Changing a nanobody against RsfS

The target is the ribosomal silencing factor RsfS from an unclassified Candidatus Omnitrophota bacterium.

Target sequence: MQPKRIALLSRDAALDKKAENPVILDVGKLTSVARYFVITHGNSDRHVKAIAENIIDTAKSKHLKVYHREGLEDGRWVLLDLGNVLVHVFYRETRDFYGLERLWGDAKKV

Starting nanobody, numbered sequentially along the chain: QVQLVESGGGLVQPGRSLRLSCAASGYDGRFLLMAWYRQAPGKQRELVASIYLDGKTYYADSVKGRFTISRDNGKNTVYLQMNSLKPEDTAVYYCNVPPPPYWGQGTQVTVSS

Folding the sequences together gives this model.
Amino acid sequence: MQPKRIALLSRDAALDKKAENPVILDVGKLTSVARYFVITHGNSDRHVKAIAENIIDTAKSKHLKVYHREGLEDGRWVLLDLGNVLVHVFYRETRDFYGLERLWGDAKKV
Amino acid sequence: QVQLVESGGGLVQPGRSLRLSCAASGYDGRFLLMAWYRQAPGKQRELVASIYLDGKTYYADSVKGRFTISRDNGKNTVYLQMNSLKPEDTAVYYCNVPPPPYWGQGTQVTVSS
């Protein structure tokens, strides 16, 4: 599956669990680590977990490999590594605090 | 278990320099982002600088041109070179490796004449 479709699938899976303000950043010209970042937040640790778990389940249903997951137990910042797509699900307050979007402020939004 | 150990803090006079180090261990993957935060007494913890795996950096406006963040991916270590230190830089400096947010115990930097 093409990286852009994986990013859109991840965003839609997040929205199915009412994730807030999802953005897709095209970082392919800025880093070799991934092609897209998908960034969103939930309003509680349980909401963040539900968003992340639905993205994982959706990826598995499409036979996509989840290479790594981090932060799921804590629910403050979850990383899902889908290869060319990195998904970040924050608790709402931590999204601005960690400055990931400031670091990548020059990336194009999809 | 991820462990972060900061070092290099101390008491210095204004205009002097310090180099902070943070060694990260116990992680099975790559540390995509490494960062330095600081917290002065009575203030919120604030981002000072961050560096991504490929070397992309961010600096808070208050430290641009004076501080340099760098990383050694072979050692999972992040550094903060702090030049032209001011009393306003006095704080506990914390290493951060998200996600999830892992924090070090902090190292005290005091800039005082």

All structures and binding effects here are computed estimates that experiments would need to confirm.

Y52→R/P101→G is predicted to weaken binding. In the starting binder, Y52 of CDR2 lies against the target's V33, F37, L103 and W104, while P101 of CDR3 meets the target's Y98. The variant cannot be placed reliably. A charge among hydrophobic residues and a loosened loop are both plausible costs.

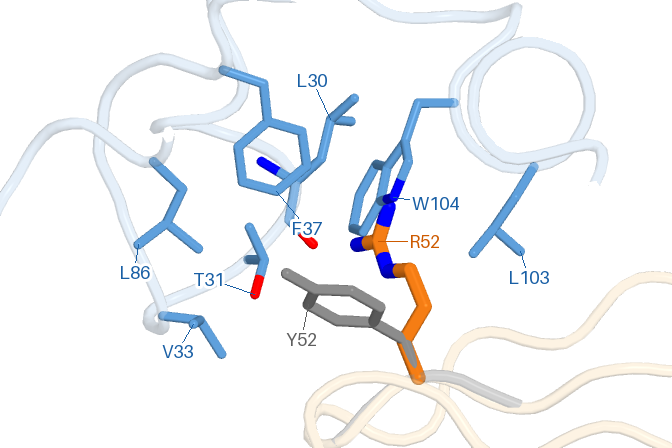
Y52→R laid onto the parent pose near target V33, F37, L103 and W104, with the old side chain gray, the new one orange and target residues blue. Each close-up shows one of several predicted models, with close polar atoms joined by dashes; the description keeps to bonds found in a majority of the models.

The K56→G/Y58→E variant is a weaker predicted binder than the parent sequence, and its position is uncertain. These CDR2 mutations remove a lysine that pairs with the target's D106 and touches L103 and W104, and a ring that covers the target's R102 and L103.

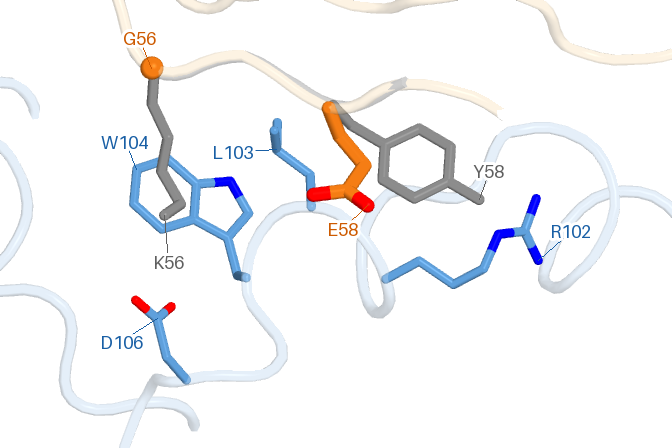
K56→G/Y58→E laid onto the parent pose near target R102, L103, W104 and D106.

Applied to the parent sequence, D54→T/P99→K is expected to disfavor binding. The binder's D54, in CDR2, hydrogen-bonds to target T31, and its P99, in CDR3, rests against target W77 and L79. No dependable pose emerges, though lysine seems poorly suited to that nonpolar patch.

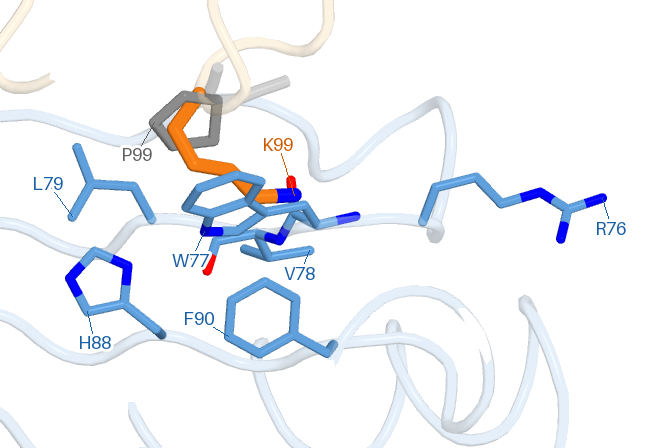
P99→K laid onto the parent pose near target W77, L79 and H88.

Against the parent sequence, L33→G/Y58→F is predicted to be worse, with no settled pose. The binder's L33, in CDR1, only grazes target W77 and L103. Glycine removes that side chain, while phenylalanine keeps the ring beside target R102 but drops its hydroxyl. Either loss could matter.

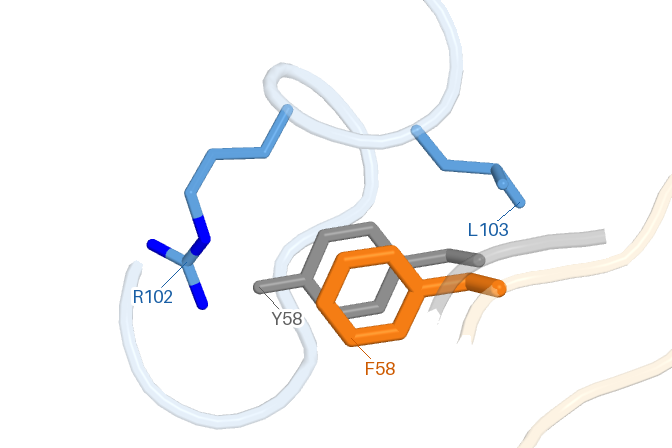
Y58→F beside target R102 and L103.

N96→D/P101→W weakens predicted binding. Both CDR3 positions meet the target's Y98, the asparagine only faintly. Added charge or bulk may be unwelcome beside this ring, but the new arrangement is too uncertain to tell.

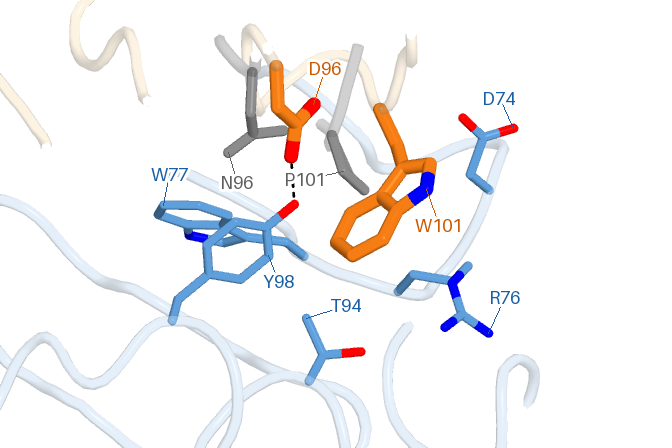
N96→D/P101→W near target D74, W77 and Y98.

The D28→T/Y52→N variant is a stronger predicted binder and becomes the parent sequence. In CDR1, T28 brushes target H68 and E70, where aspartate had no steady contact. N52 gives up target V33 and F37, stays against L103 and W104, and hydrogen-bonds to the L103 backbone. The binder's R30 now reaches target L86 and V33, bonding to the latter's backbone, while binder K56 and Y58 lose some packing. The smaller residue at 52 may let CDR1 approach, although neither mutation is tested alone.

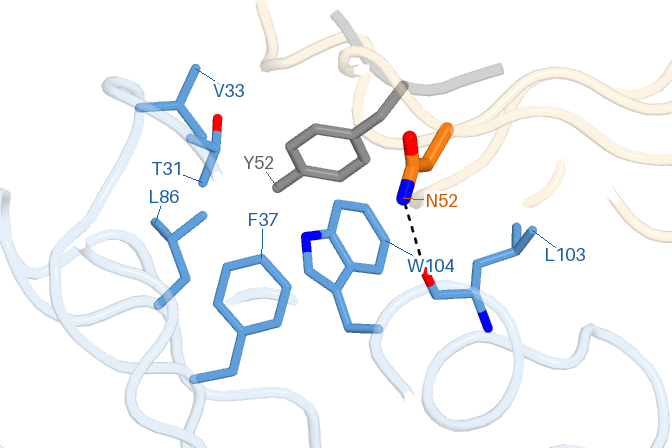
Y52→N near target V33, F37, L103 and W104.

Applied to this parent, L33→I favors predicted binding and is kept. Leucine by now touches target L100 and L103, and isoleucine adds W104. Branching nearer the backbone probably fits this hydrophobic helical surface better, enough to offset lost contacts between binder R30 and target L86 and between binder W103 and target Y98.

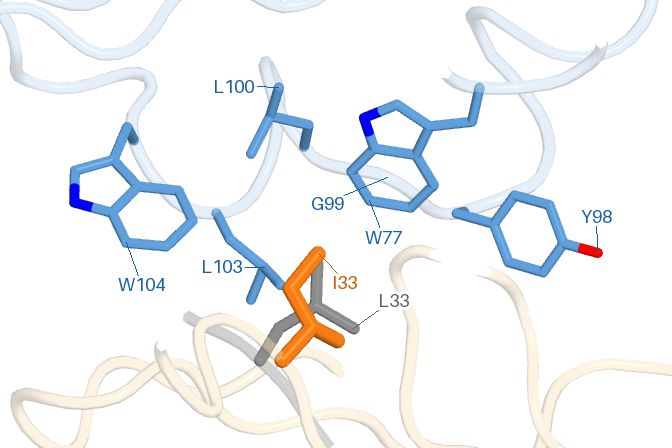
L33→I among target L100, L103 and W104.

Compared with the parent sequence, R30→V/N52→Y is predicted to be far worse and cannot be positioned with confidence. Valine can reproduce neither R30's salt bridge to target D81 nor its hydrogen bond to the target's V33 backbone. Restoring tyrosine also removes the amide of N52, which bonds to the target's L103 backbone.

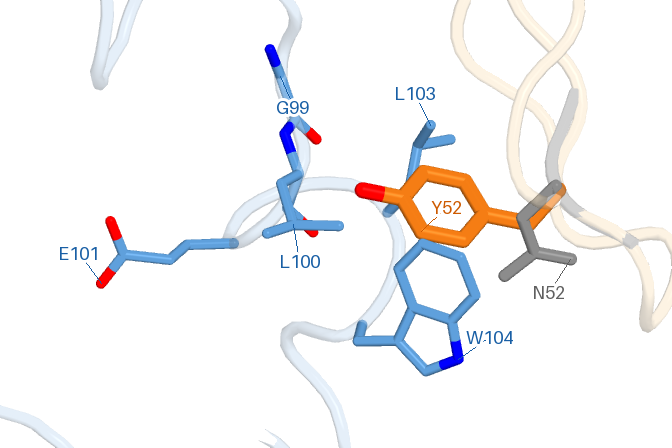
N52→Y laid onto the parent pose near target L100, L103 and W104.

K56→I/P98→V is expected to weaken binding sharply. Isoleucine loses the salt bridge to target D106 and scarcely reaches L103. In CDR3, valine keeps proline's contacts with target W77 and Y98. The missing charge is the visible loss, though valine could also alter the loop.

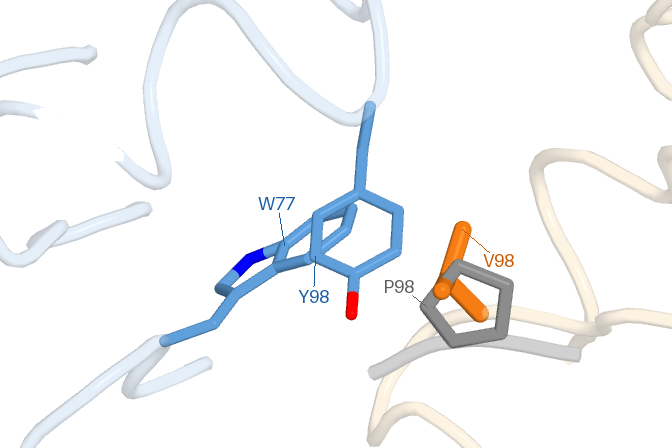
P98→V beside target W77 and Y98.

The K56→R variant is a much weaker predicted binder than the parent sequence. Arginine keeps target D106 and L103 and adds L30 and W104, and binder W103 regains target Y98. However, binder I33 loses target W104, and N52 loses its backbone hydrogen bond. In this setting, the larger side chain may gain contacts at its neighbors' expense.

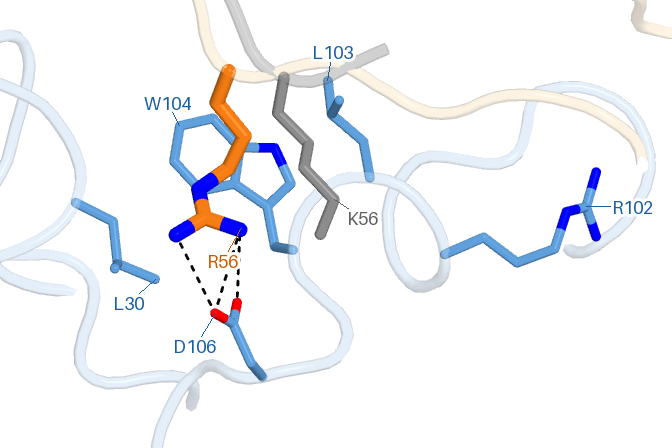
K56→R among target L30, L103, W104 and D106.

Applied to the parent sequence, P101→S strongly disfavors predicted binding. Serine stays against target Y98 and even adds a hydrogen bond to it, so the contacts do not explain the result. Proline's restriction of the CDR3 backbone may be worth more than that bond.

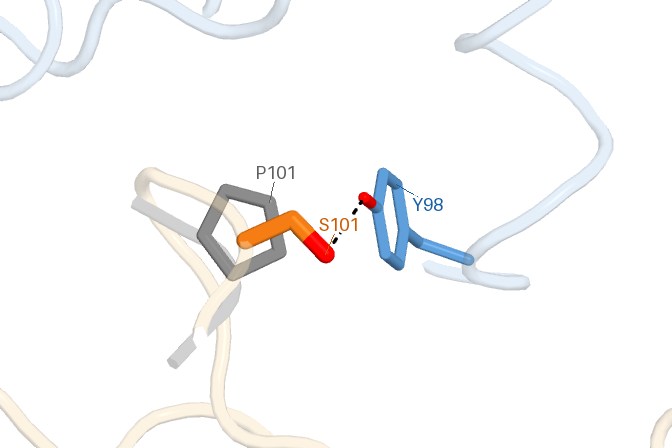
P101→S beside target Y98.

Relative to the parent sequence, I33→V/P98→G is predicted to be better, and both mutations carry forward. The binder's V33 keeps target L103 and exchanges L100 and W104 for W77. G98 leaves target Y98 and only skims W77. Elsewhere, binder S50 meets target L103, P101 meets target W77, and framework W103 hydrogen-bonds to target Y98. The binder's R30 loses its polar contacts and L32 leaves target L86. Smaller side chains may let the loops settle differently around the target's tryptophan.

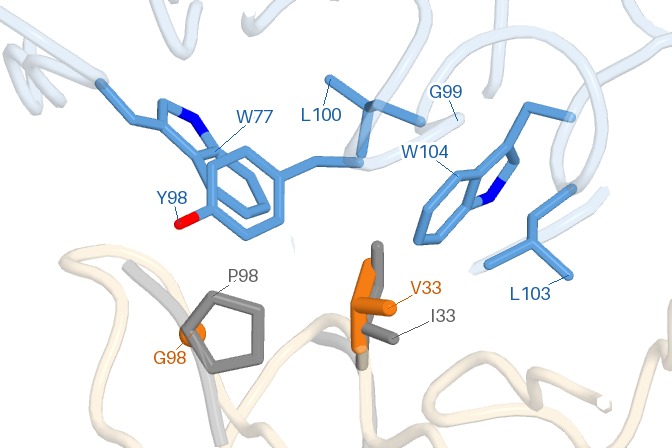
I33→V/P98→G near target W77, Y98, L100 and L103.

G98→S/P99→A greatly weakens predicted binding. Serine touches target W77 more than glycine does, but alanine keeps only W77 and loses L79. The binder's V33 also leaves target W77, and N96 leaves target Y98. The loop may need glycine's freedom, proline's nonpolar ring, or both.

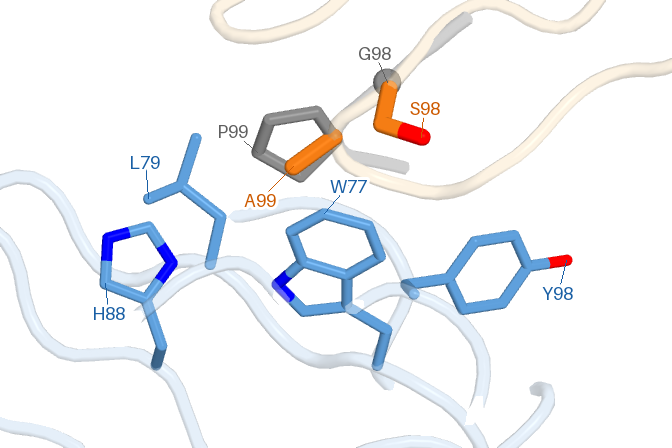
G98→S/P99→A near target W77, L79 and Y98.

The K56→R/P100→Y variant is a stronger predicted binder and becomes the parent sequence. Arginine again adds target L30 and W104 to L103 and D106, while tyrosine replaces proline against target E70. The pose shifts, and binder R30 recovers target D81 and hydrogen-bonds to the backbones of target V33 and G83. Binder Y37 and N52 lose their hydrogen bonds to the target backbone, and S50 loses its packing with target L103. Since K56→R alone fared badly earlier, its effect probably depends on Y100 or the intervening changes at 33 and 98.

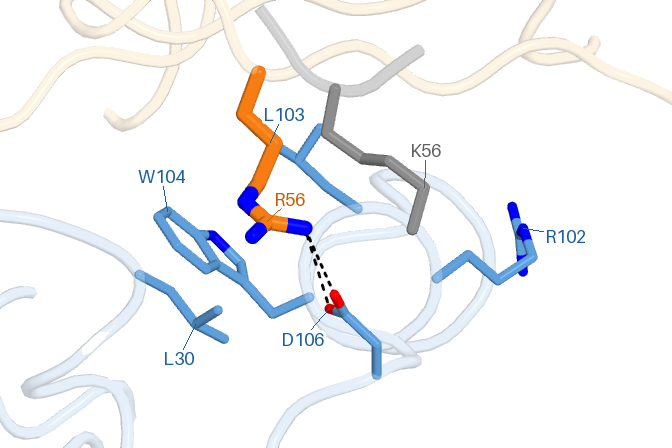
K56→R with target L30, L103, W104 and D106.

Applied to this parent, D54→N/P101→T is expected to disfavor binding heavily. Asparagine still touches target T31 but moves its hydrogen bond to the L30 backbone. Threonine meets target Y98, whereas proline now lies against D74. Binder F31, V33 and R45 lose target L79, W77 and F97, respectively, suggesting a disturbance across the interface.

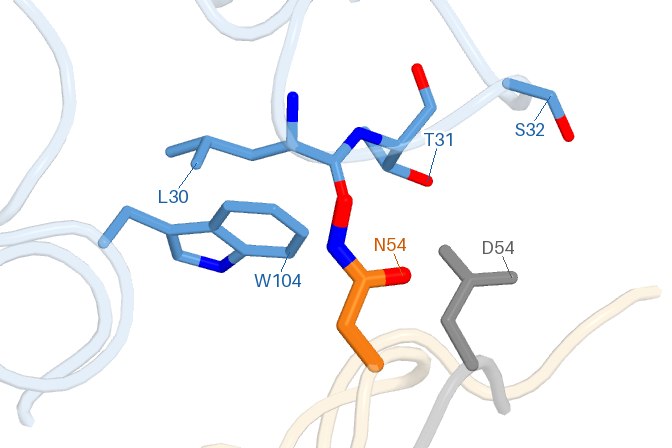
D54→N near target L30, T31 and S32.

Against the parent sequence, N52→Y/R56→G is predicted to be far worse, with no trustworthy pose. Glycine removes arginine's salt bridge to target D106 and all its packing. Tyrosine may also crowd the place where N52 meets target W104.

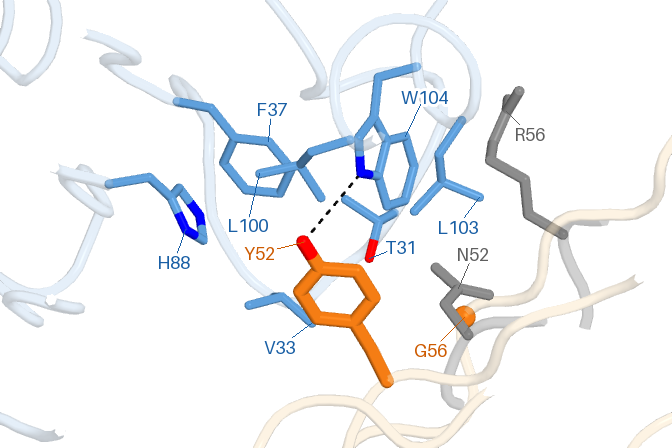
N52→Y/R56→G near target V33, F37, L103 and W104.

Y58→F/Y100→K markedly weakens predicted binding. The binder's Y58 now hydrogen-bonds to target R102, which phenylalanine's side chain cannot do. Lysine might in principle pair with target E70, where Y100 rests, but no reliable pose supports that idea.

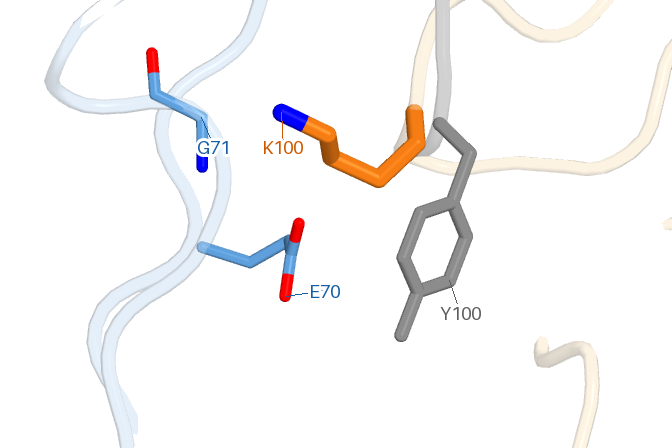
Y100→K laid onto the parent pose near target E70 and G71.

The D54→W/P99→A variant is a far weaker predicted binder, and its placement is unresolved. Tryptophan puts a bulky ring where aspartate bonds to target T31, while alanine offers less surface than proline to target E70, W77 and L79.

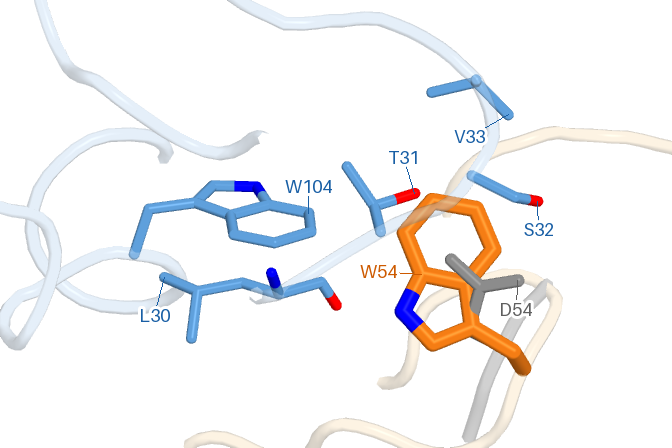
D54→W laid onto the parent pose near target L30, T31 and S32.

Applied to the parent sequence, S50→W/Y100→H strongly disfavors predicted binding and leaves the pose in doubt. The binder's S50, in CDR2, lies just within reach of target L103 and may lack room for tryptophan. Histidine also changes the ring facing target E70, so the cause stays open.

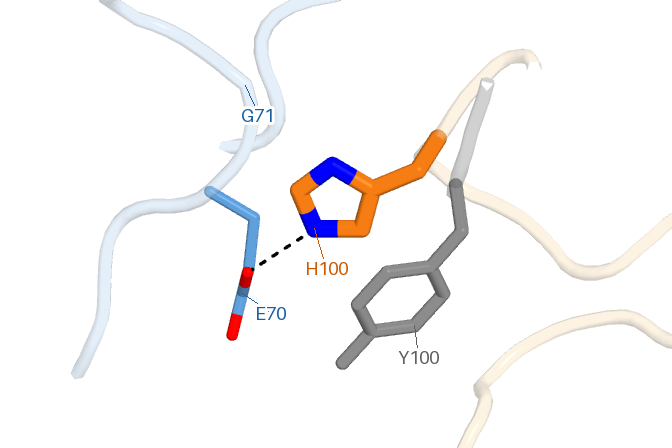
S50→W/Y100→H, showing only Y100→H near target E70 and G71.

The best design carries D28→T/L33→V/Y52→N/K56→R/P98→G/P100→Y. It is predicted to bind far better than the start, with a confidently modelled interface.

Final sequence: QVQLVESGGGLVQPGRSLRLSCAASGYTGRFLVMAWYRQAPGKQRELVASINLDGRTYYADSVKGRFTISRDNGKNTVYLQMNSLKPEDTAVYYCNVGPYPYWGQGTQVTVSS

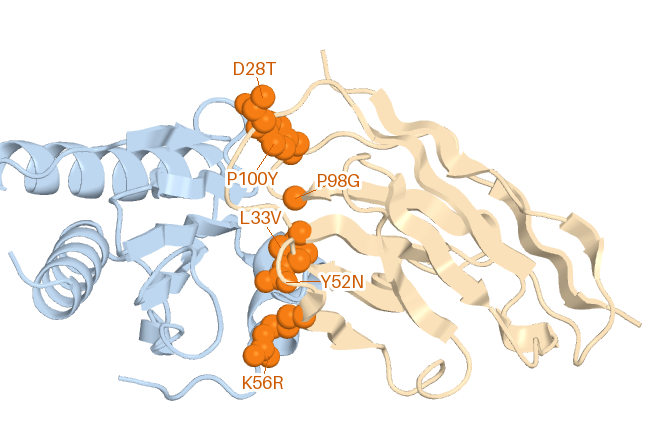
The final complex, with the target pale blue, the binder pale orange and side chains that differ from the start as orange spheres.

The predictions favor a hydrophobic center with polar contacts around it. In the center, binder F31 lies among target F37, L79, L86, H88 and L100, a branched nonpolar residue at binder position 33 meets target L103, and binder P99 covers target W77 and L79. Framework Y37, R45 and W103 gather around target F97. Around these, the favored binder has R30 for target D81, D54 for T31, a positive residue at 56 for D106, and Y58 for R102. It also has a compact N52 beside target W104, and G98, Y100 and P101 in CDR3, with the tyrosine against target E70.

The predictions argue against replacing binder P99 or P101, removing the charge at 54 or 56, dropping the hydroxyl at 58, or putting large rings at 50 and 54 or back at 52. Most of these warnings come from paired mutations and remain tentative. Only the preferences for proline over serine at 101 and isoleucine over leucine at 33, and the setting-dependent cost of arginine at 56, rest on single mutations.